Biochemist: The target is a bacterial protein, putative xanthine dehydrogenase subunit A, with this sequence: MKQETLKRILSAQAAKQPIVLASNLETNEQLTLMQDQTDQPDWMLAAVGAAIRSDKSRVTEAPDGIPWFFNVFNPPLRLIIVGAVHIAQPLARMGLEAGYDVSVVDPRESFASPERFPNVALISEWPDEALQNLELDARTAVVTLTHDPKLDDPALHVALKSAAFYIGALGSKKTQAARQQRLTDAGFADAEIARICGPVGLNIGAKSPAEIAISILAEVTQALRQEHS

The starting design is an 86-residue minibinder: RSAEEQLKEVARKHLGKDMSAEEFAQLDRLHEELKADFSNQDLLDEYMNLRKKVYKYAKGKGDEDLVVEILDLMRAVLLEVEEAAQ

How does it sit on the target?

Structural biologist: The structures and binding effects here are all computed, not measured. The binder presents helices 3 and 4 to the target's N-terminal helix, several strands and nearby loops.

From helix 3, Gln41 and Lys52 hydrogen-bond to the backbones of target Met1 and Glu26, while Asn49 and Arg51 bond to target Asn28 and Ser23, respectively. Binder Tyr55 adds nonpolar contact. Along helix 4, Val68, Leu71, Asp72 and Arg75 face the target's strands and its Ser57 loop, and binder Leu79 and Glu82 reach Leu10 in the target's helix.

Biochemist: What happens with Y55Q/E83Q?

Structural biologist: Binder Tyr55 rests against target Leu25 and Pro67, while binder Glu83 only grazes target Leu10. Predicted binding is reduced relative to the start. No reliable arrangement of the complex emerges. Glutamine probably covers that nonpolar patch less well than an aromatic ring, though this variant cannot separate the two mutations.

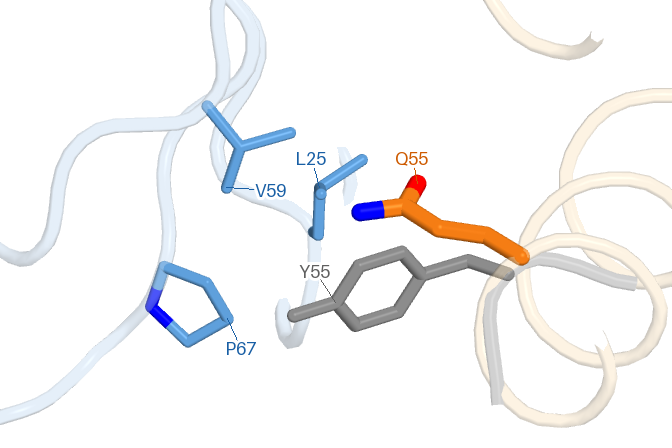
Y55Q is overlaid on the starting pose near target Leu25, Val59 and Pro67, with the old side chain gray, the new one orange and target residues blue. Dashes in these pictures mark polar contacts in a single prediction; the description keeps to bonds found in a majority of the models.

Biochemist: And Y55R on its own?

Structural biologist: This replaces the same ring over target Leu25 and Pro67. The variant is inferior to the start by the score, and its placement is uncertain. Arginine is long enough to reach the patch, but its charged tip is presumably a poor match for leucine and proline.

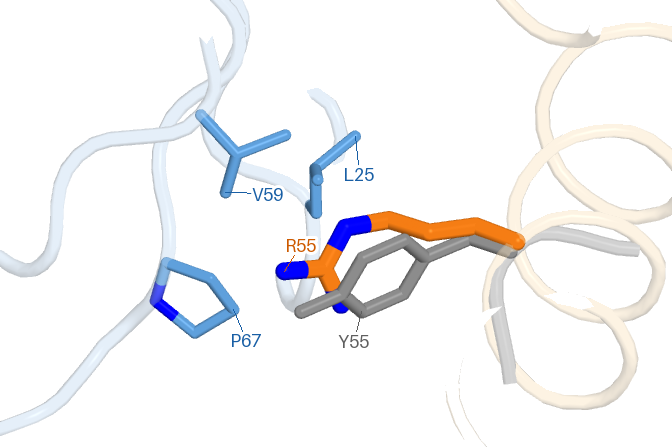
Y55R is overlaid on the starting pose beside target Leu25, Val59 and Pro67.

Biochemist: What about V67K/L79W, in helix 4?

Structural biologist: Binder Val67 makes marginal contact with target Val59, and binder Leu79 nestles against target Leu10 and Phe73. Predicted binding is reduced, with no dependable model of the new contacts. Tryptophan may be too bulky where the target's helix meets its strands, or lysine may be unwelcome beside a valine.

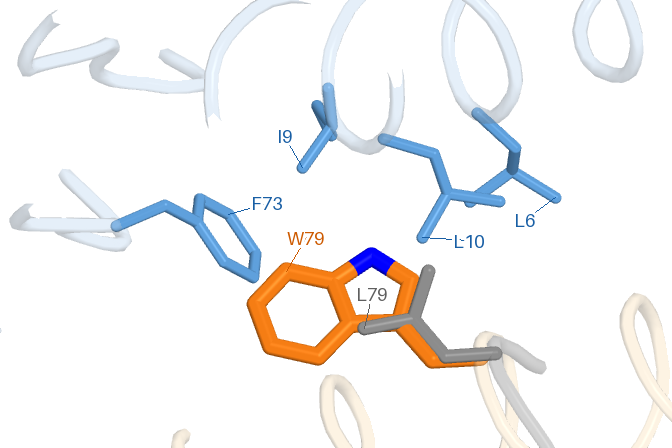
L79W is placed on the starting pose among target Leu6, Ile9, Leu10 and Phe73.

Biochemist: How does L71W fare?

Structural biologist: Binder Leu71 lies against Phe69 on a target strand. By the score the variant is inferior, so the start remains the running best. The binder cannot be placed with confidence. Tryptophan keeps the position hydrophobic, which suggests that size and shape matter here too.

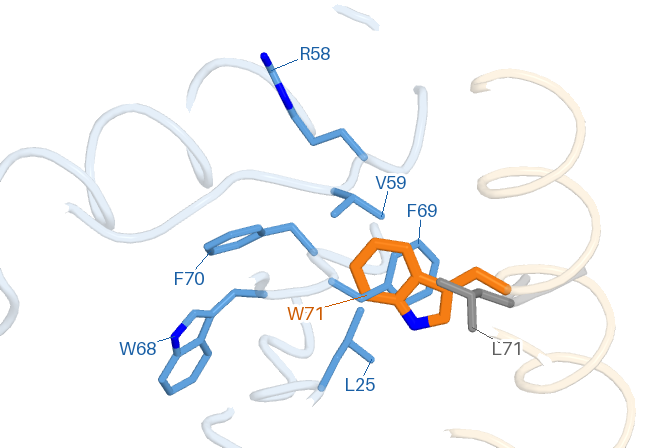
L71W is overlaid on the starting pose near target Leu25, Val59 and Phe69.

Biochemist: What does D72S/E83K do?

Structural biologist: Binder Asp72 hydrogen-bonds to target Ser57 and Asn71, and binder Glu83 brushes target Leu10. Predicted binding is greatly improved, and both mutations are carried forward in the new running best.

Ser72 has only light contact with target Ser57, Phe69 and Asn71, and binder Lys83 has no consistent partner. Elsewhere, binder Arg75 gains a hydrogen bond to target Gln30, and binder Leu79 gains contact with target Ile9. Stripping water from a carboxylate is costly, so aspartate may have cost more than its hydrogen bonds repaid. The charge reversal at position 83 could also contribute, and neither mutation can take the credit alone.

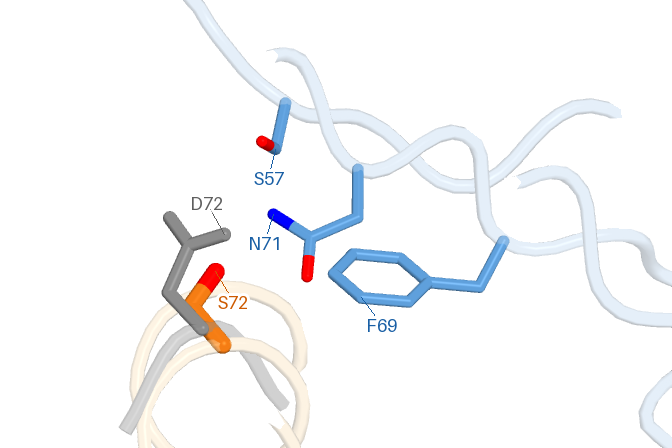
D72S is shown with target Ser57, Phe69 and Asn71.

Biochemist: On that background, what comes of K52H?

Structural biologist: Binder Lys52 lies along target Glu26 and hydrogen-bonds to its backbone. This variant is far inferior to the running best by the score. Histidine still touches Glu26 but bonds to the backbone of target Leu25 instead. Binder Arg51 gains a bond to target Asn28, while binder Asn49 and Arg75 lose theirs to target Asn28 and Gln30. The shorter, mostly neutral ring seems to disturb the polar network, and it probably complements the acidic loop less well.

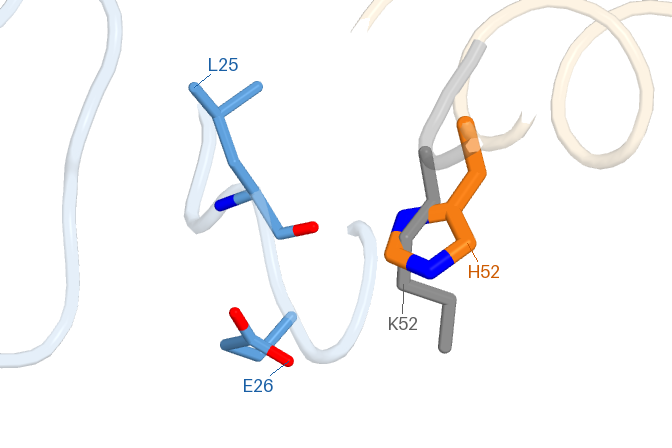
K52H is shown beside target Leu25 and Glu26.

Biochemist: What is the result for L71K?

Structural biologist: In the running best, binder Leu71 contacts both Leu25 and Phe69 of the target. Predicted binding is sharply reduced. The binder adopts a different pose, in which Lys71 just skims target Glu26. A likely reason is that the earlier arrangement would bury a charge against hydrophobic side chains.

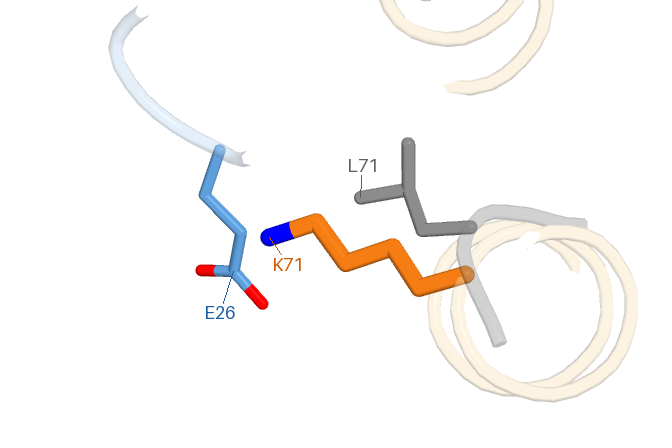
L71K is shown near target Glu26, with the earlier binder overlaid on the new pose.

Biochemist: And Q41E?

Structural biologist: Binder Gln41 now has only glancing contact with target Met1 and Gln3. Predicted binding is essentially unchanged, and the mutation is not kept. The glutamate does form a salt bridge with target Lys2, but an ion pair at the edge of an interface competes with water and may bring little net gain.

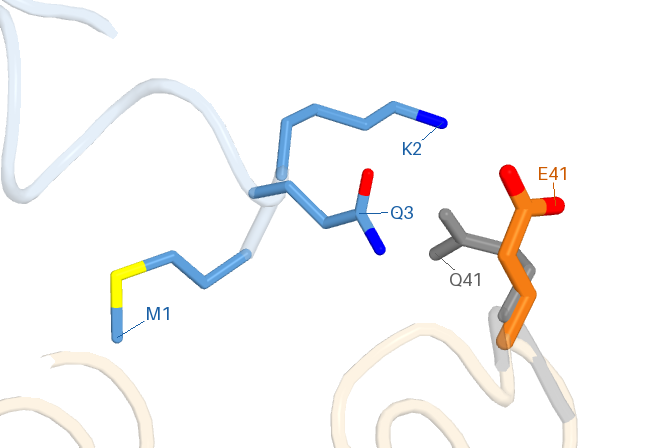
Q41E is shown with target Met1, Lys2 and Gln3.

Biochemist: How does R51N/L78W compare?

Structural biologist: Binder Arg51 hydrogen-bonds to target Ser23, and binder Leu78 leans on target Met1. The score rates this variant far inferior. Asn51 keeps no regular contact with the target, while Trp78 still meets target Met1. Binder Asn49, Tyr55 and Arg75 lose their respective contacts with target Asn28, Pro67 and Leu21, although binder Arg75 and Glu82 pick up target Phe69 and Gln3. Asparagine is probably too short to reach the strand, and tryptophan's bulk may shift the helices. Either could be responsible.

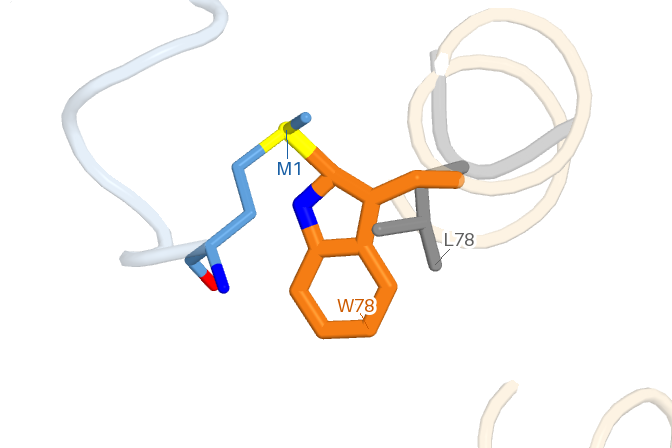
L78W is shown against target Met1.

Biochemist: What happens with N49Y/E82T?

Structural biologist: Binder Asn49 hydrogen-bonds to target Asn28, and binder Glu82 sits against target Leu6. Predicted binding is greatly reduced, and the modelled complex is too uncertain to read contacts from. Tyrosine may not fit a compact polar site, and threonine is shorter than glutamate and less favorable in a helix, but their effects are not separated.

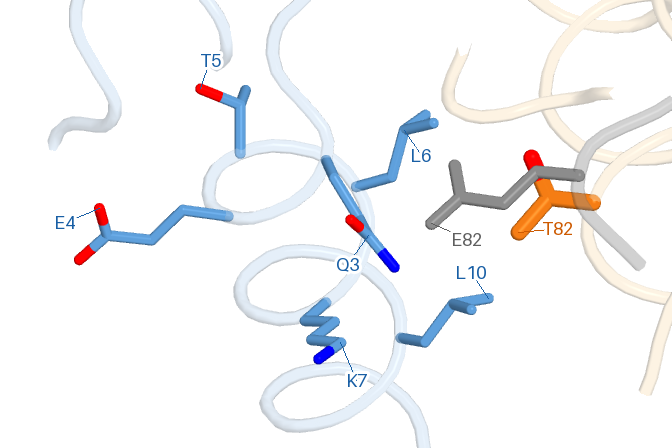
E82T is shown with target Gln3, Leu6, Lys7 and Leu10.

Biochemist: What about Y55M/L71Y?

Structural biologist: Binder Tyr55 and Leu71 share target Leu25, and also touch target Pro67 and Phe69, respectively. The pair of mutations is inferior by the score. The binder moves to another surface, where both new side chains meet target Trp126. Its Tyr71 also contacts target Pro127, Asp128, Leu151 and Pro154, hydrogen-bonding to the side chain and backbone of Asp128. Changing both residues plausibly spoils the fit around target Leu25, and plentiful contacts elsewhere need not make up for that.

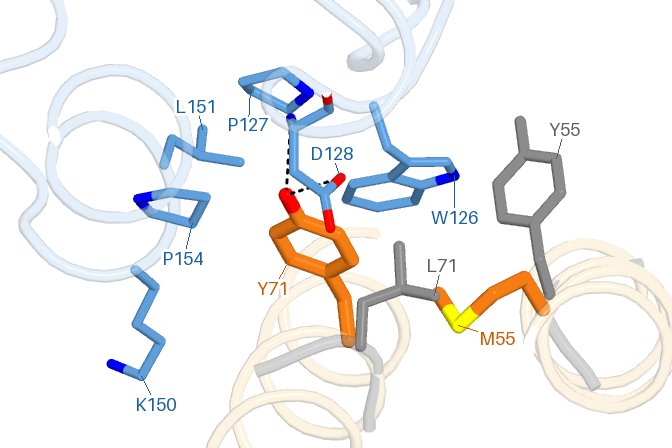
Y55M/L71Y is shown near target Trp126, Pro127, Asp128, Leu151 and Pro154, with the earlier binder overlaid on the new pose.

Biochemist: And L71A?

Structural biologist: This trims the binder leucine that covers target Leu25 and Phe69. Predicted binding is strongly reduced, and no trustworthy docking emerges. Alanine probably leaves a gap. Taken with tryptophan, lysine and, less directly, tyrosine, it suggests that this site needs a medium-sized hydrophobic side chain.

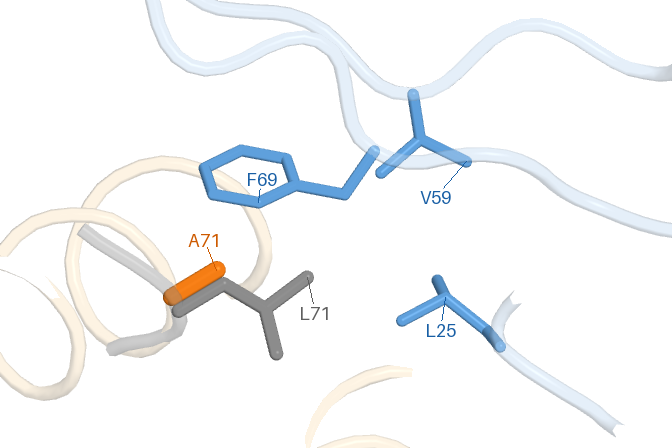
L71A is placed on the earlier pose beside target Leu25, Val59 and Phe69.

Biochemist: How does R75T fare?

Structural biologist: Binder Arg75 stretches across target Leu21 and Asn71 and hydrogen-bonds to target Gln30. Predicted binding is improved, so R75T joins D72S/E83K in the running best. The threonine hydrogen-bonds to target Asn71. Binder Lys52 gains contact with target Asn28, and binder Glu82 gains a hydrogen bond to target Gln3 and contact with target Lys7. A smaller residue in the middle of the interface may let both helices settle more snugly.

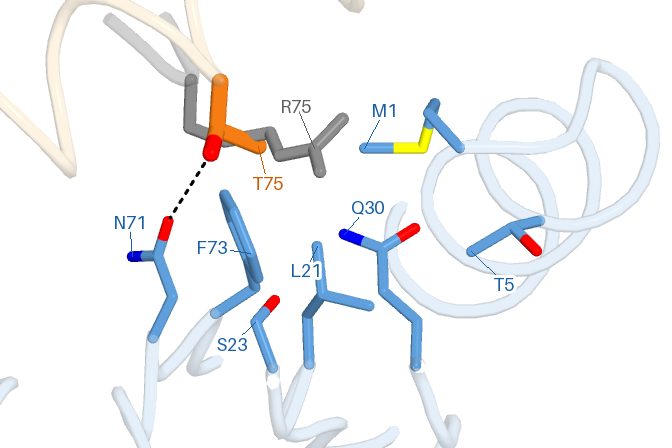
R75T is shown among target Leu21, Ser23, Gln30, Asn71 and Phe73.

Biochemist: What does E82I/K83E do?

Structural biologist: Binder Glu82 now bonds to target Gln3 and lies against it and target Leu6, Lys7 and Leu10. Binder Lys83 also touches Leu10. Predicted binding is about unchanged, so the running best stands. Ile82 retains contact with target Gln3, Leu6 and Lys7 without the hydrogen bond, and binder Glu83 touches target Leu10. Packing may matter more than charge here, unless the two mutations offset each other.

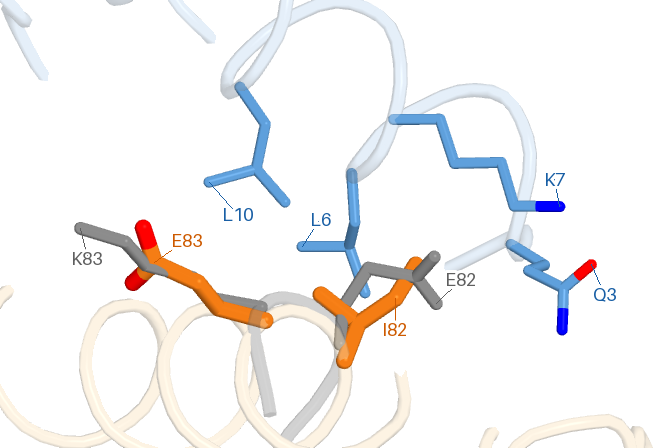
E82I/K83E is shown with target Gln3, Leu6, Lys7 and Leu10.

Biochemist: What about V68R?

Structural biologist: Binder Val68 rests on target Ser57 and Phe69. The variant is roughly level by the score, and valine stays. Arginine lies against target Lys56 and Ser57 and hydrogen-bonds to the Ser57 backbone, but it also brings its positive charge close to that of Lys56. The gain and the repulsion may cancel.

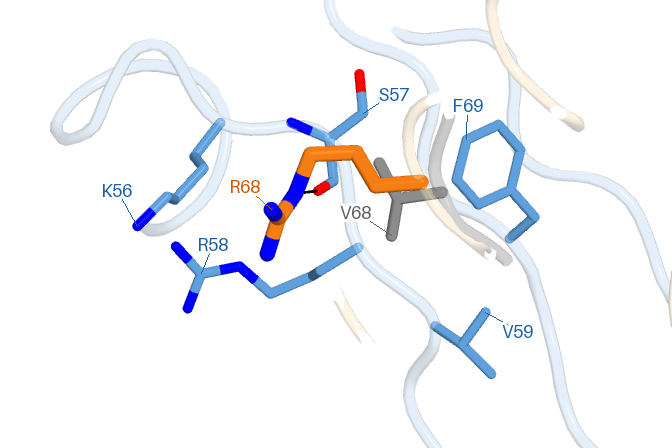
V68R is shown near target Lys56, Ser57 and Phe69.

Biochemist: Which design is best overall?

Structural biologist: The one carrying D72S/R75T/E83K, which is far superior to the start by the score and has a confidently predicted interface. Its sequence is: RSAEEQLKEVARKHLGKDMSAEEFAQLDRLHEELKADFSNQDLLDEYMNLRKKVYKYAKGKGDEDLVVEILSLMTAVLLEVEKAAQ

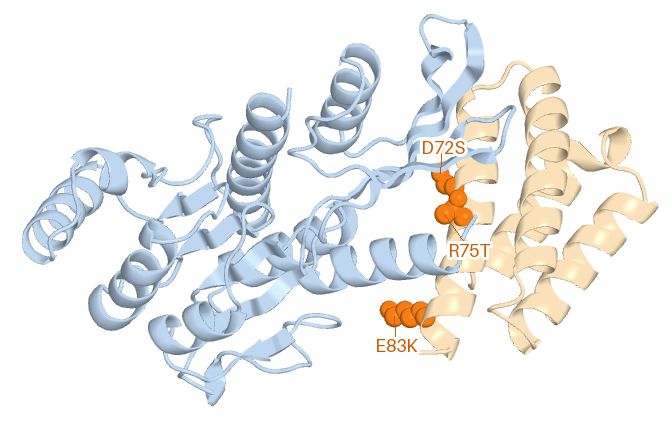
The whole final complex is shown with the target pale blue, the binder pale orange and the side chains that differ from the start as orange spheres.

Biochemist: So what does this target want from a binder?

Structural biologist: The predictions favor well-fitted nonpolar contact, with binder Leu71 on target Leu25 and Phe69 and an aromatic Tyr55 over target Leu25 and Pro67. Binder Leu78 and Leu79 cover the target's N-terminal region, and variants with tryptophan at either position are inferior by the score, though each has a second mutation.

On helix 3, they favor Lys52 beside target Glu26 and, less certainly, the hydrogen bonds of binder Asn49 and Arg51. On helix 4, they favor small, neutral polar residues facing target Asn71: threonine at 75 and possibly serine at 72. Binder positions 41, 68 and 83 appear more tolerant, as does 82 if its packing is kept.

They argue against polar or charged replacements for binder Tyr55, histidine at 52, and a much larger, much smaller or charged residue at 71. An extra salt bridge or hydrogen bond at the rim does not by itself improve predicted binding.